The starting design was a 90-residue minibinder with four strands joined by loops, and it had no reliably predicted seat on its target, 2-amino-4-hydroxy-6-hydroxymethyldihydropteridine pyrophosphokinase from Idiomarinaceae. Every structure and effect here was computed, by comparing modelled interfaces, and none was measured.

Target sequence: MRYLCSLGSNLQAAFNIERAQQALAQLPGQLYTSAVIKTKPVAIDTDNDFLNALFIIDTPLNATQLKQYFNAIEIAQGRDRDDPRCSEKDRPIDIDILSDDIHDNRQVPDYLQALYQDFYAAIKTQLGASCA

Starting binder: MKLKFFKDKPPFLNFFRLEEKDEDGDIFIIDFFPQNPESDSVFLFVFVIKDGEIIYTEVVNFKIDKKKYEKELKKIAKKIIKKAKKKIKK

Predicted starting complex, target first:
């Protein structure tokens, strides 16, 4: 089953995104990743930028099991040696399932829509779309 | 029984993978994620693969002895493999 998912981080963001992607690549199935972009957080009253990426995972795991795998990655990355002074801006890694329909962009946040369009266009050929 | 270490360059996440093939040709993959380097709790993700397809999955949480965690992980993995085989019901 194919899931459209998102990654986000604003604490050592490049490191934590790469670390999460390496863990996700070990999951049985097929992983497709987008470019990593800078975004402004909407839900936090701050000027701090986030790094975000999208990915598609084709896996036999159901959504509950996949969420548990994502949660384990988040816990491992979020509980590693937290500095008390960093707790106010700690966003080490967020991994979310957006949709179980990769063709449906309605669950993609507005700030990721442009990324989704570029990502989806790039992966259509890899997913065996008829494009001779 | 093969215990693979998927160690990233520091400061990356470390986790362990155990792979085992049983007499019926089923492949058992168990991924171990410690909650953090200091934790004695691990998440275990169990996958059983038959003929290239995943036919069983399980997620469990265990506490382990950190001083001998590799031996403890192999011991837990053997118990989980026996449990998974019973649930698949040959």
């Amino acid at each position: 089953m194919r899931y459209l998912c998102s990654l986000g981080s604003n604490l050592q963001a490049a490191f934590n995104i790469e670390r999460a992607q390496q863990a996700l690549a070990q999951l049985p199935g097929q992983l497709y990743t987008s470019a990593v972009i800078k975004t402004k957080p909407v839900a936090i009253d701050t000027d701090n930028d986030f790094l975000n990426a999208l990915f598609i995972i084709d896996t036999p795991l159901n959504a509950t099991q996949l969420k548990q795998y994502f949660n384990a990655i988040e816990i491992a990355q979020g509980r590693d040696r937290d500095d008390p002074r960093c707790s106010e801006k700690d966003r080490p890694i967020d991994i979310d399932i957006l949709s179980d329909d990769i063709h449906d962009n309605r669950q993609v946040p507005d700030y990721l829509q442009a990324l989704y369009q570029d990502f989806y266009a790039a992966i259509k050929t890899q997913l065996g779309a008829s494009c001779a | 029984m093969k215990l693979k270490f998927f160690k990233d360059k520091p400061p990356f996440l470390n986790f362990f993978r155990l792979e085992e093939k049983d007499e019926d040709g089923d492949i058992f993959i168990i991924d171990f994620f410690p909650q953090n380097p200091e934790s004695d709790s691990v998440f275990l993700f169990v996958f059983v693969i038959k003929d290239g397809e995943i036919i069983y999955t399980e997620v469990v949480n265990f506490k382990i002895d950190k001083k001998k965690y590799e031996k403890e992980l192999k011991k837990i993995a053997k118990k989980i493999i026996k449990k998974a085989k019973k649930k698949i019901k040959k």

## Design 1

D31N+N36L in the binder strengthened predicted binding and gave the first incumbent. A defined pose emerged, with Asn31, on the second strand, hydrogen-bonding to the target's Tyr69 and Gln26 backbone, while loop residue Leu36 grazed target Arg19 and Ala76. Asparagine can donate hydrogen bonds where aspartate cannot, which may have helped, though neither mutation was tested alone.

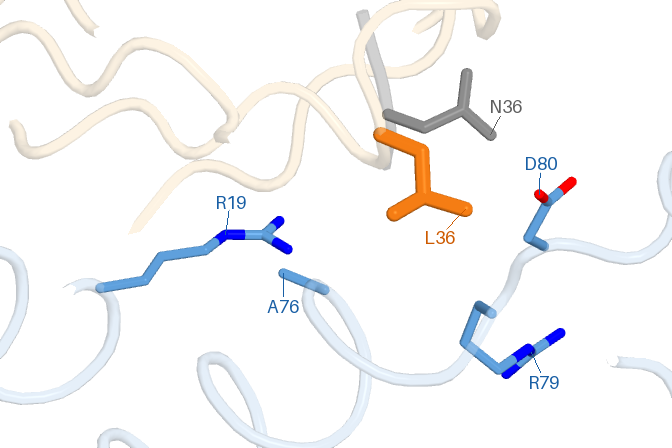
N36L is shown near target Arg19, Ala76, Arg79 and Asp80, with the old side chain gray, the new one orange and target residues blue. Dashes in these pictures mark polar contacts in a single prediction; the discussion ignores those that don't recur across predictions.

## Design 2

With I49T, the binder was predicted to bind far less readily, and the incumbent stayed. Ile49, on the third strand, had only brushed the target's Pro28, yet threonine left no dependable pose. So light a contact hardly explained the loss; the polar replacement may also have unsettled the binder's sheet.

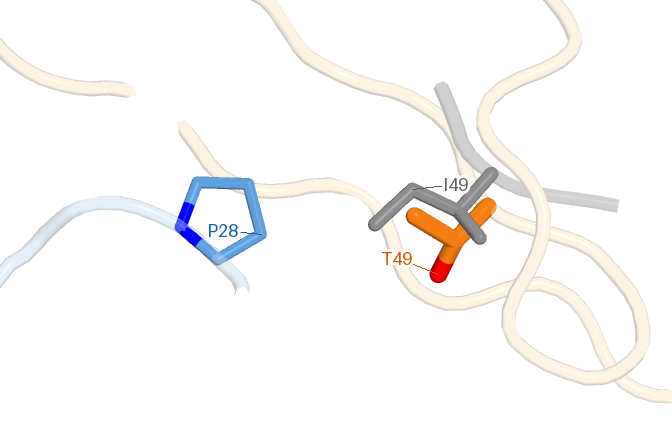
I49T is shown beside target Pro28.

## Design 3

Introduced into the incumbent, F6L+P11V produced no net change in predicted binding and was not kept. Leu6 lost phenylalanine's faint touch on target Gln26, and position 11 made no lasting contact either way. Both loop positions seemed peripheral.

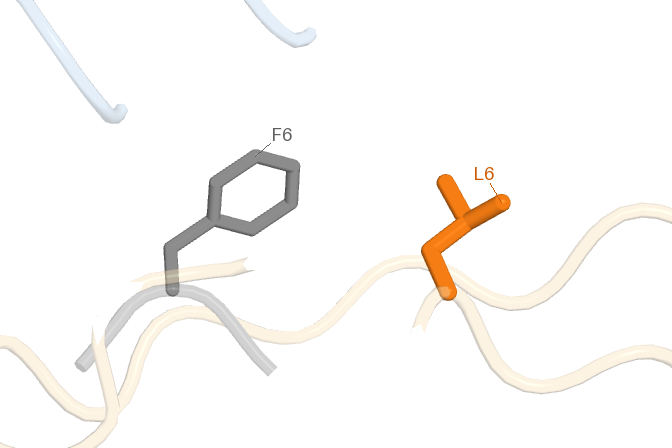
F6L is shown with no target residue close enough to draw.

## Design 4

F15Y+N31H+F45R sharply weakened predicted binding and was discarded. The pose became uncertain once three contact residues changed together: Phe15 had rested on target Arg19 and Ala23, Asn31 had supplied two hydrogen bonds, and third-strand Phe45 had lain against target Gln68 and Tyr69. Any of the three could have been responsible.

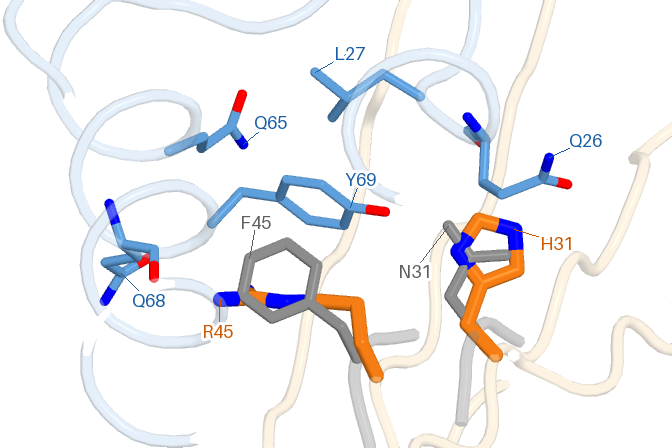
F45R and N31H are shown among target Gln26, Leu27, Gln65, Gln68 and Tyr69.

## Design 5

Carrying F12Y+L13Y+F15W+F47I, the binder was expected to bind much as before, so the incumbent stood. The new loop aromatics reached further: Tyr12 hydrogen-bonded to target Glu18, Tyr13 packed on target Phe15 and Arg19, and Trp15 extended to target Gln26. On the third strand, however, Ile47 kept only Pro28 of its former target partners, losing Leu61 and Tyr69. Gains in the loop may have offset losses on the sheet.

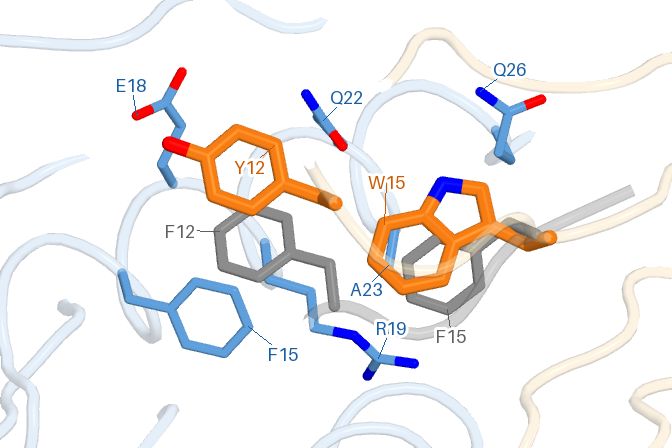
F15W and F12Y are shown near target Phe15, Glu18, Arg19, Gln22, Ala23 and Gln26.

## Design 6

In the incumbent, D8S+F12M+F45R caused a large loss in predicted binding and was dropped. No clear pose remained. Asp8 had skimmed target Gln22 and Phe12 had leaned on target Phe15, but the mutation shared with design 4 was F45R. A charged side chain replacing the ring against target Tyr69 was thus the likeliest cause, though never isolated.

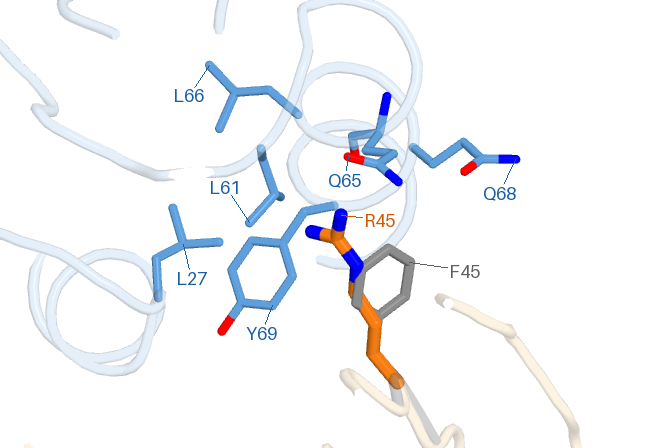
F45R is shown among target Leu27, Leu61, Gln65, Gln68 and Tyr69.

## Design 7

P11L+F12L+R17K weakened modelled binding and was set aside. Again the binder could not be placed with confidence. Arg17, on the first strand, had hydrogen-bonded to the target's Gln26 backbone, and the shorter lysine may have been a poor substitute, but the two loop mutations clouded that reading.

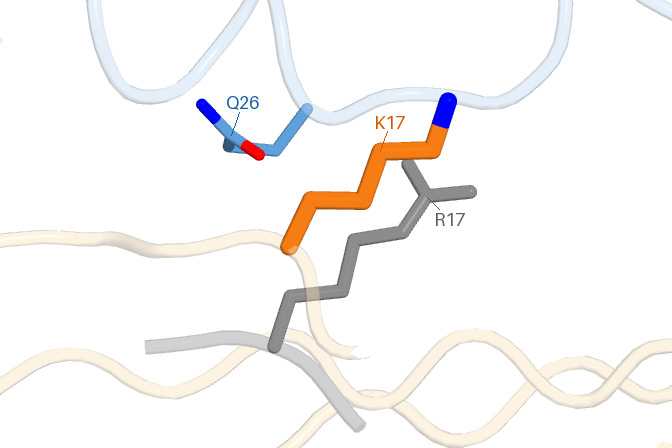
R17K is shown beside target Gln26.

## Design 8

With F33L, the binder was predicted to bind more readily and became the incumbent. This second-strand position kept the target's Ala23 and Ile73 while trading Tyr69 for Ala76. Binder Phe47 also reached target Leu27, and binder Val59 reached target Tyr69. The smaller leucine probably fitted better between the helices, letting the sheet settle.

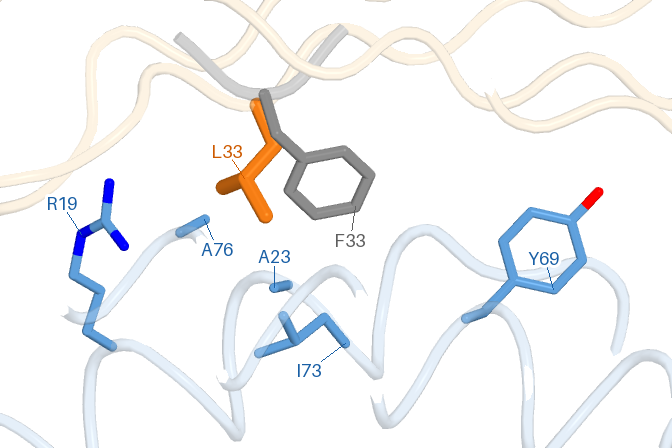
F33L is shown among target Arg19, Ala23, Tyr69, Ile73 and Ala76.

## Design 9

Added to the incumbent, F43L+V46I+E58T produced a loss in predicted binding and was not retained. Leu43, on the third strand, met the same target residues as phenylalanine: Ala72, Ile75 and Ala76. Positions 46 and 58 lost glancing contacts with target Tyr69, and binder Phe45 left target Ala72. Leucine may have covered its patch less fully, but the contacts singled out no cause.

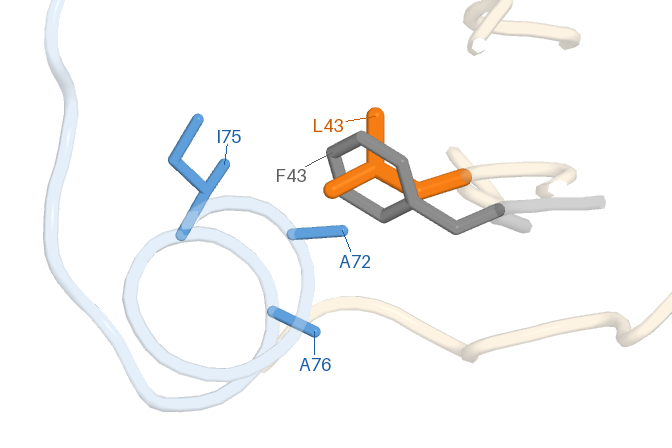
F43L is shown against target Ala72, Ile75 and Ala76.

## Design 10

F12Y+L13M+F43M lowered predicted affinity, leaving the incumbent in place. Met43 held only Ala72 of the target's three-residue patch. In the loop, Tyr12 lost target Glu18 and Met13 loosened from target Arg19. Thinner packing in both regions plausibly accounted for the decline.

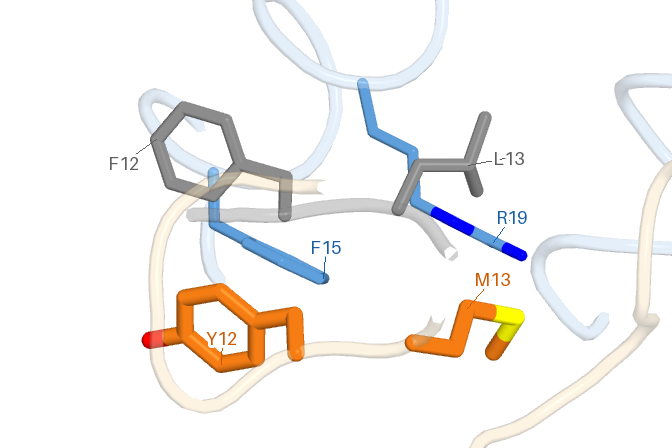
F12Y and L13M are shown near target Phe15 and Arg19.

## Design 11

Bearing L13F+S41R+T57F, the binder was expected to bind more readily, and it took over as incumbent. On the fourth strand, Phe57 gave up threonine's hydrogen bond to target Tyr69 but lay across target Gln65 and Gln68. Neither Phe13 nor Arg41 held a stable contact, so the ring's broader packing was a plausible, unproven source of the gain. The improvement came even though binder Arg17 lost its bond to the target's backbone.

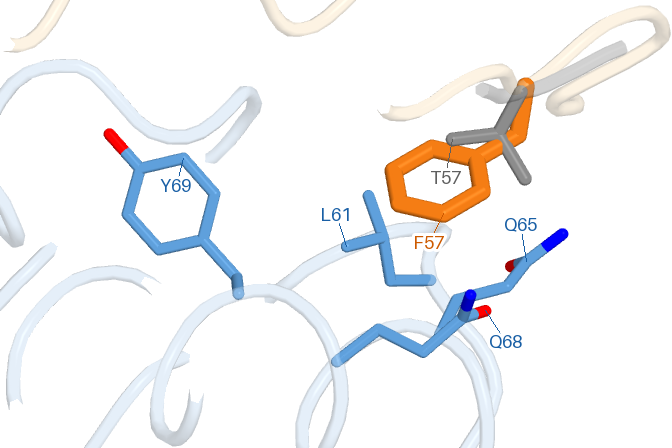
T57F is shown among target Leu61, Gln65, Gln68 and Tyr69.

## Design 12

Introduced into the incumbent, F43I+I49F brought a loss in computed binding and was rejected. Ile43 retained target Ala72, Ile75 and Ala76, and Phe49 added target Pro60 to Pro28. Only binder Phe47's contact with target Leu27 disappeared, so the contacts explained little of the result.

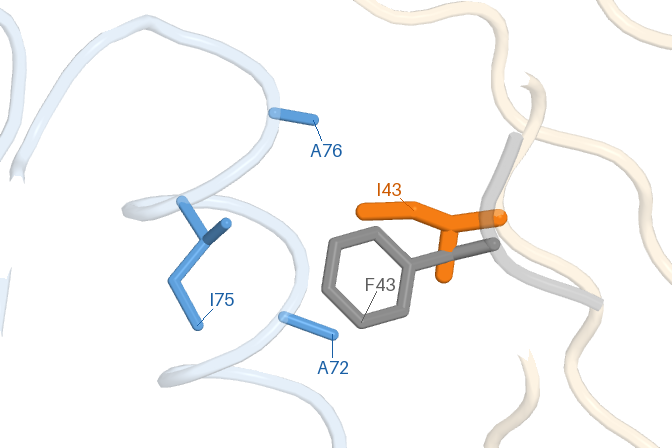
F43I is shown against target Ala72, Ile75 and Ala76.

## Design 13

F12L+R17N+L33F weakened predicted binding and was not carried forward. The pose shifted, moving position 12 from the target's Phe15 to its Ala76 and Gln77. Asn17 still hydrogen-bonded to target Gln26, but Phe33 lost target Ile73, and binder Asn31 and Pro34 lost hydrogen bonds. This agreed with design 8 in suggesting that phenylalanine was too bulky at 33.

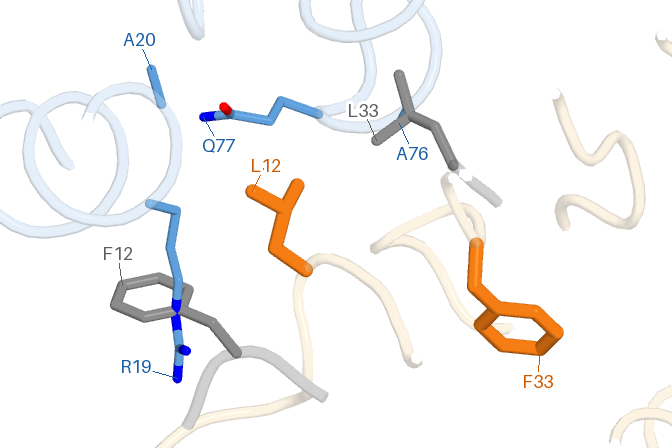
F12L and L33F are shown near target Arg19, Ala20, Ala76 and Gln77.

## Design 14

With P11I+F15T+V59Y+V60L, the binder was predicted to bind more readily and replaced the incumbent. Loop residue Thr15 packed on target Ala23 and Gln26 and made a backbone hydrogen bond to target Gln22, while binder Arg17 bonded to the backbone of target Gln26 and Leu27. On the fourth strand, Tyr59 turned a faint touch on target Gln68 into packing. Ile11 and Leu60 had no persistent contacts. A smaller residue at 15 may have let the loop draw closer, though the credit could not be divided.

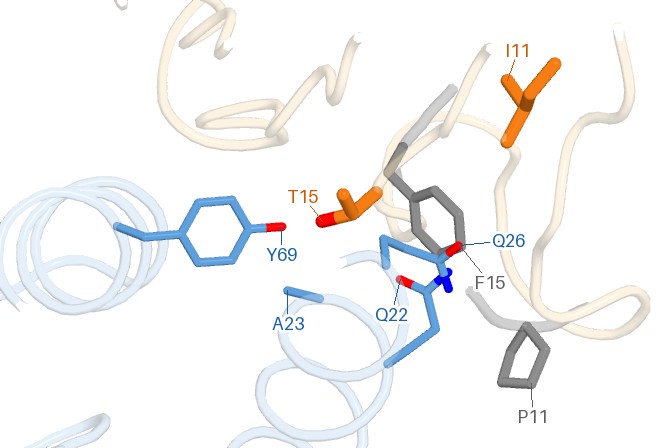
F15T and P11I are shown with target Gln22, Ala23, Gln26 and Tyr69.

## Design 15

Placed in the incumbent, T15S produced no net change in predicted binding and was not adopted. Serine kept target Ala23 but lost the packing on Gln26 and the hydrogen bond to Gln22. Those contacts, and threonine's methyl group, were apparently dispensable.

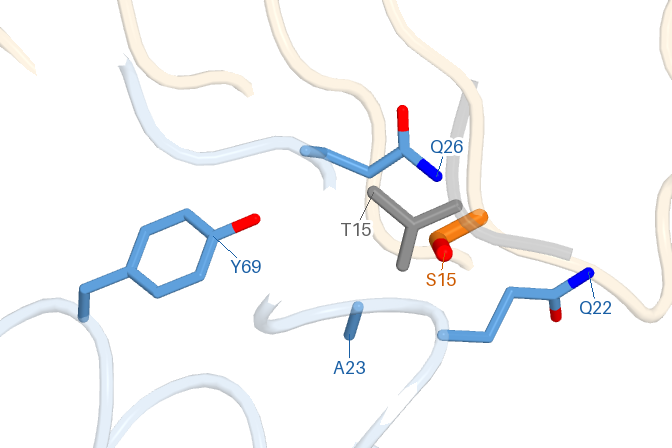
T15S is shown near target Gln22, Ala23, Gln26 and Tyr69.

## Design 16

F57A weakened modelled binding, and the incumbent kept its phenylalanine. Alanine scarcely reached target Gln65, and binder Phe47 came away from target Tyr69. This single mutation suggested that the ring both covered the glutamine and supported neighbouring packing.

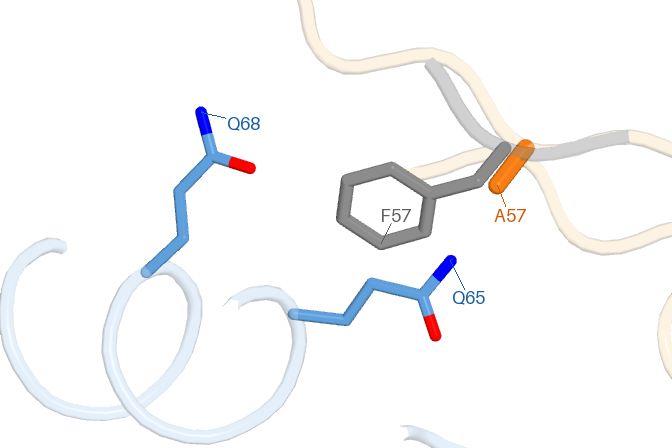
F57A is shown beside target Gln65 and Gln68.

## Design 17

With I54D, the binder was expected to bind less readily, so the mutation was dropped. Ile54, on the fourth strand, had packed against the target's Pro60 and Leu61; aspartate kept only Pro60. A carboxylate beside this nonpolar loop probably shed water without finding a partner in return.

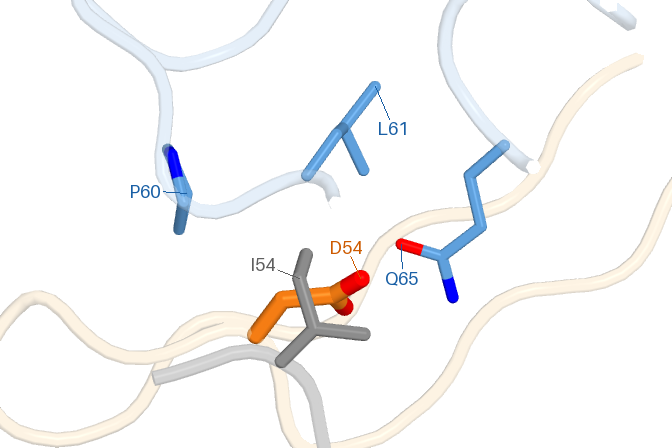
I54D is shown near target Pro60, Leu61 and Gln65.

## Design 18

Introduced into the incumbent, R17A+F43I produced a loss in predicted binding and was not kept. Ala17 still touched target Gln26 but could not bond to the backbone there or at Leu27, and Ile43 lost target Ile75. New hydrogen bonds from binder Thr15 and Phe16 to target Gln26 evidently did not compensate.

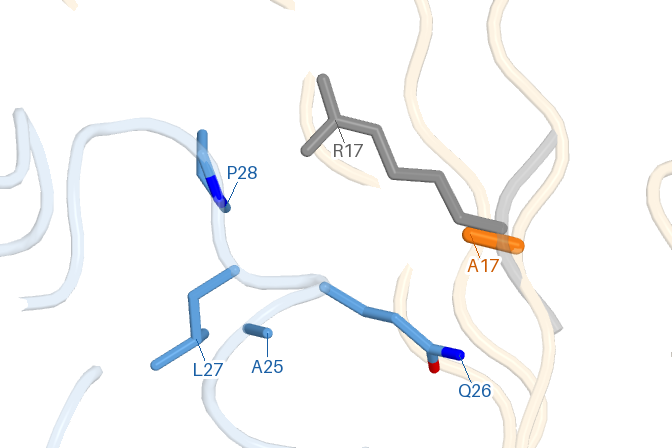
R17A is shown near target Ala25, Gln26, Leu27 and Pro28.

## The resulting binder

Design 14 was the best overall, with a confidently modelled interface and far stronger predicted binding than the start. It carried P11I+L13F+F15T+D31N+F33L+N36L+S41R+T57F+V59Y+V60L.

Final binder: MKLKFFKDKPIFFNTFRLEEKDEDGDIFIINFLPQLPESDRVFLFVFVIKDGEIIYFEYLNFKIDKKKYEKELKKIAKKIIKKAKKKIKK

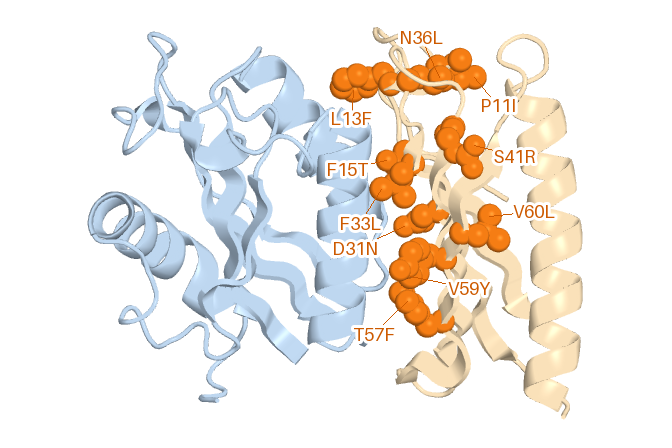
The whole complex is shown with the target pale blue, the binder pale orange and side chains that differ from the start as orange spheres.

The predictions favored a largely nonpolar sheet laid over two target helices and the adjoining loops. Single mutations gave the firmest guidance: leucine rather than phenylalanine at binder position 33, against target Ile73; isoleucine at 49 and 54, against target Pro28 and Pro60/Leu61 respectively; and a large side chain such as phenylalanine at 57, over target Gln65.

Evidence from combined mutations favored keeping binder Phe43 on target Ala72 and Ile75, and Phe45 on target Gln68 and Tyr69, with Phe47 and Tyr59 extending that surface. The favored polar anchors were binder Arg17 and Asn31, bonding to the target's backbone around Gln26 and, for Asn31, to Tyr69. Binder position 15 accepted threonine or serine, and position 11 appeared to matter little.

The predictions argued against polar or charged replacements at binder positions 45, 49 and 54, shorter side chains at 17, and aliphatic substitutes for Phe43, even where these touched the same target residues.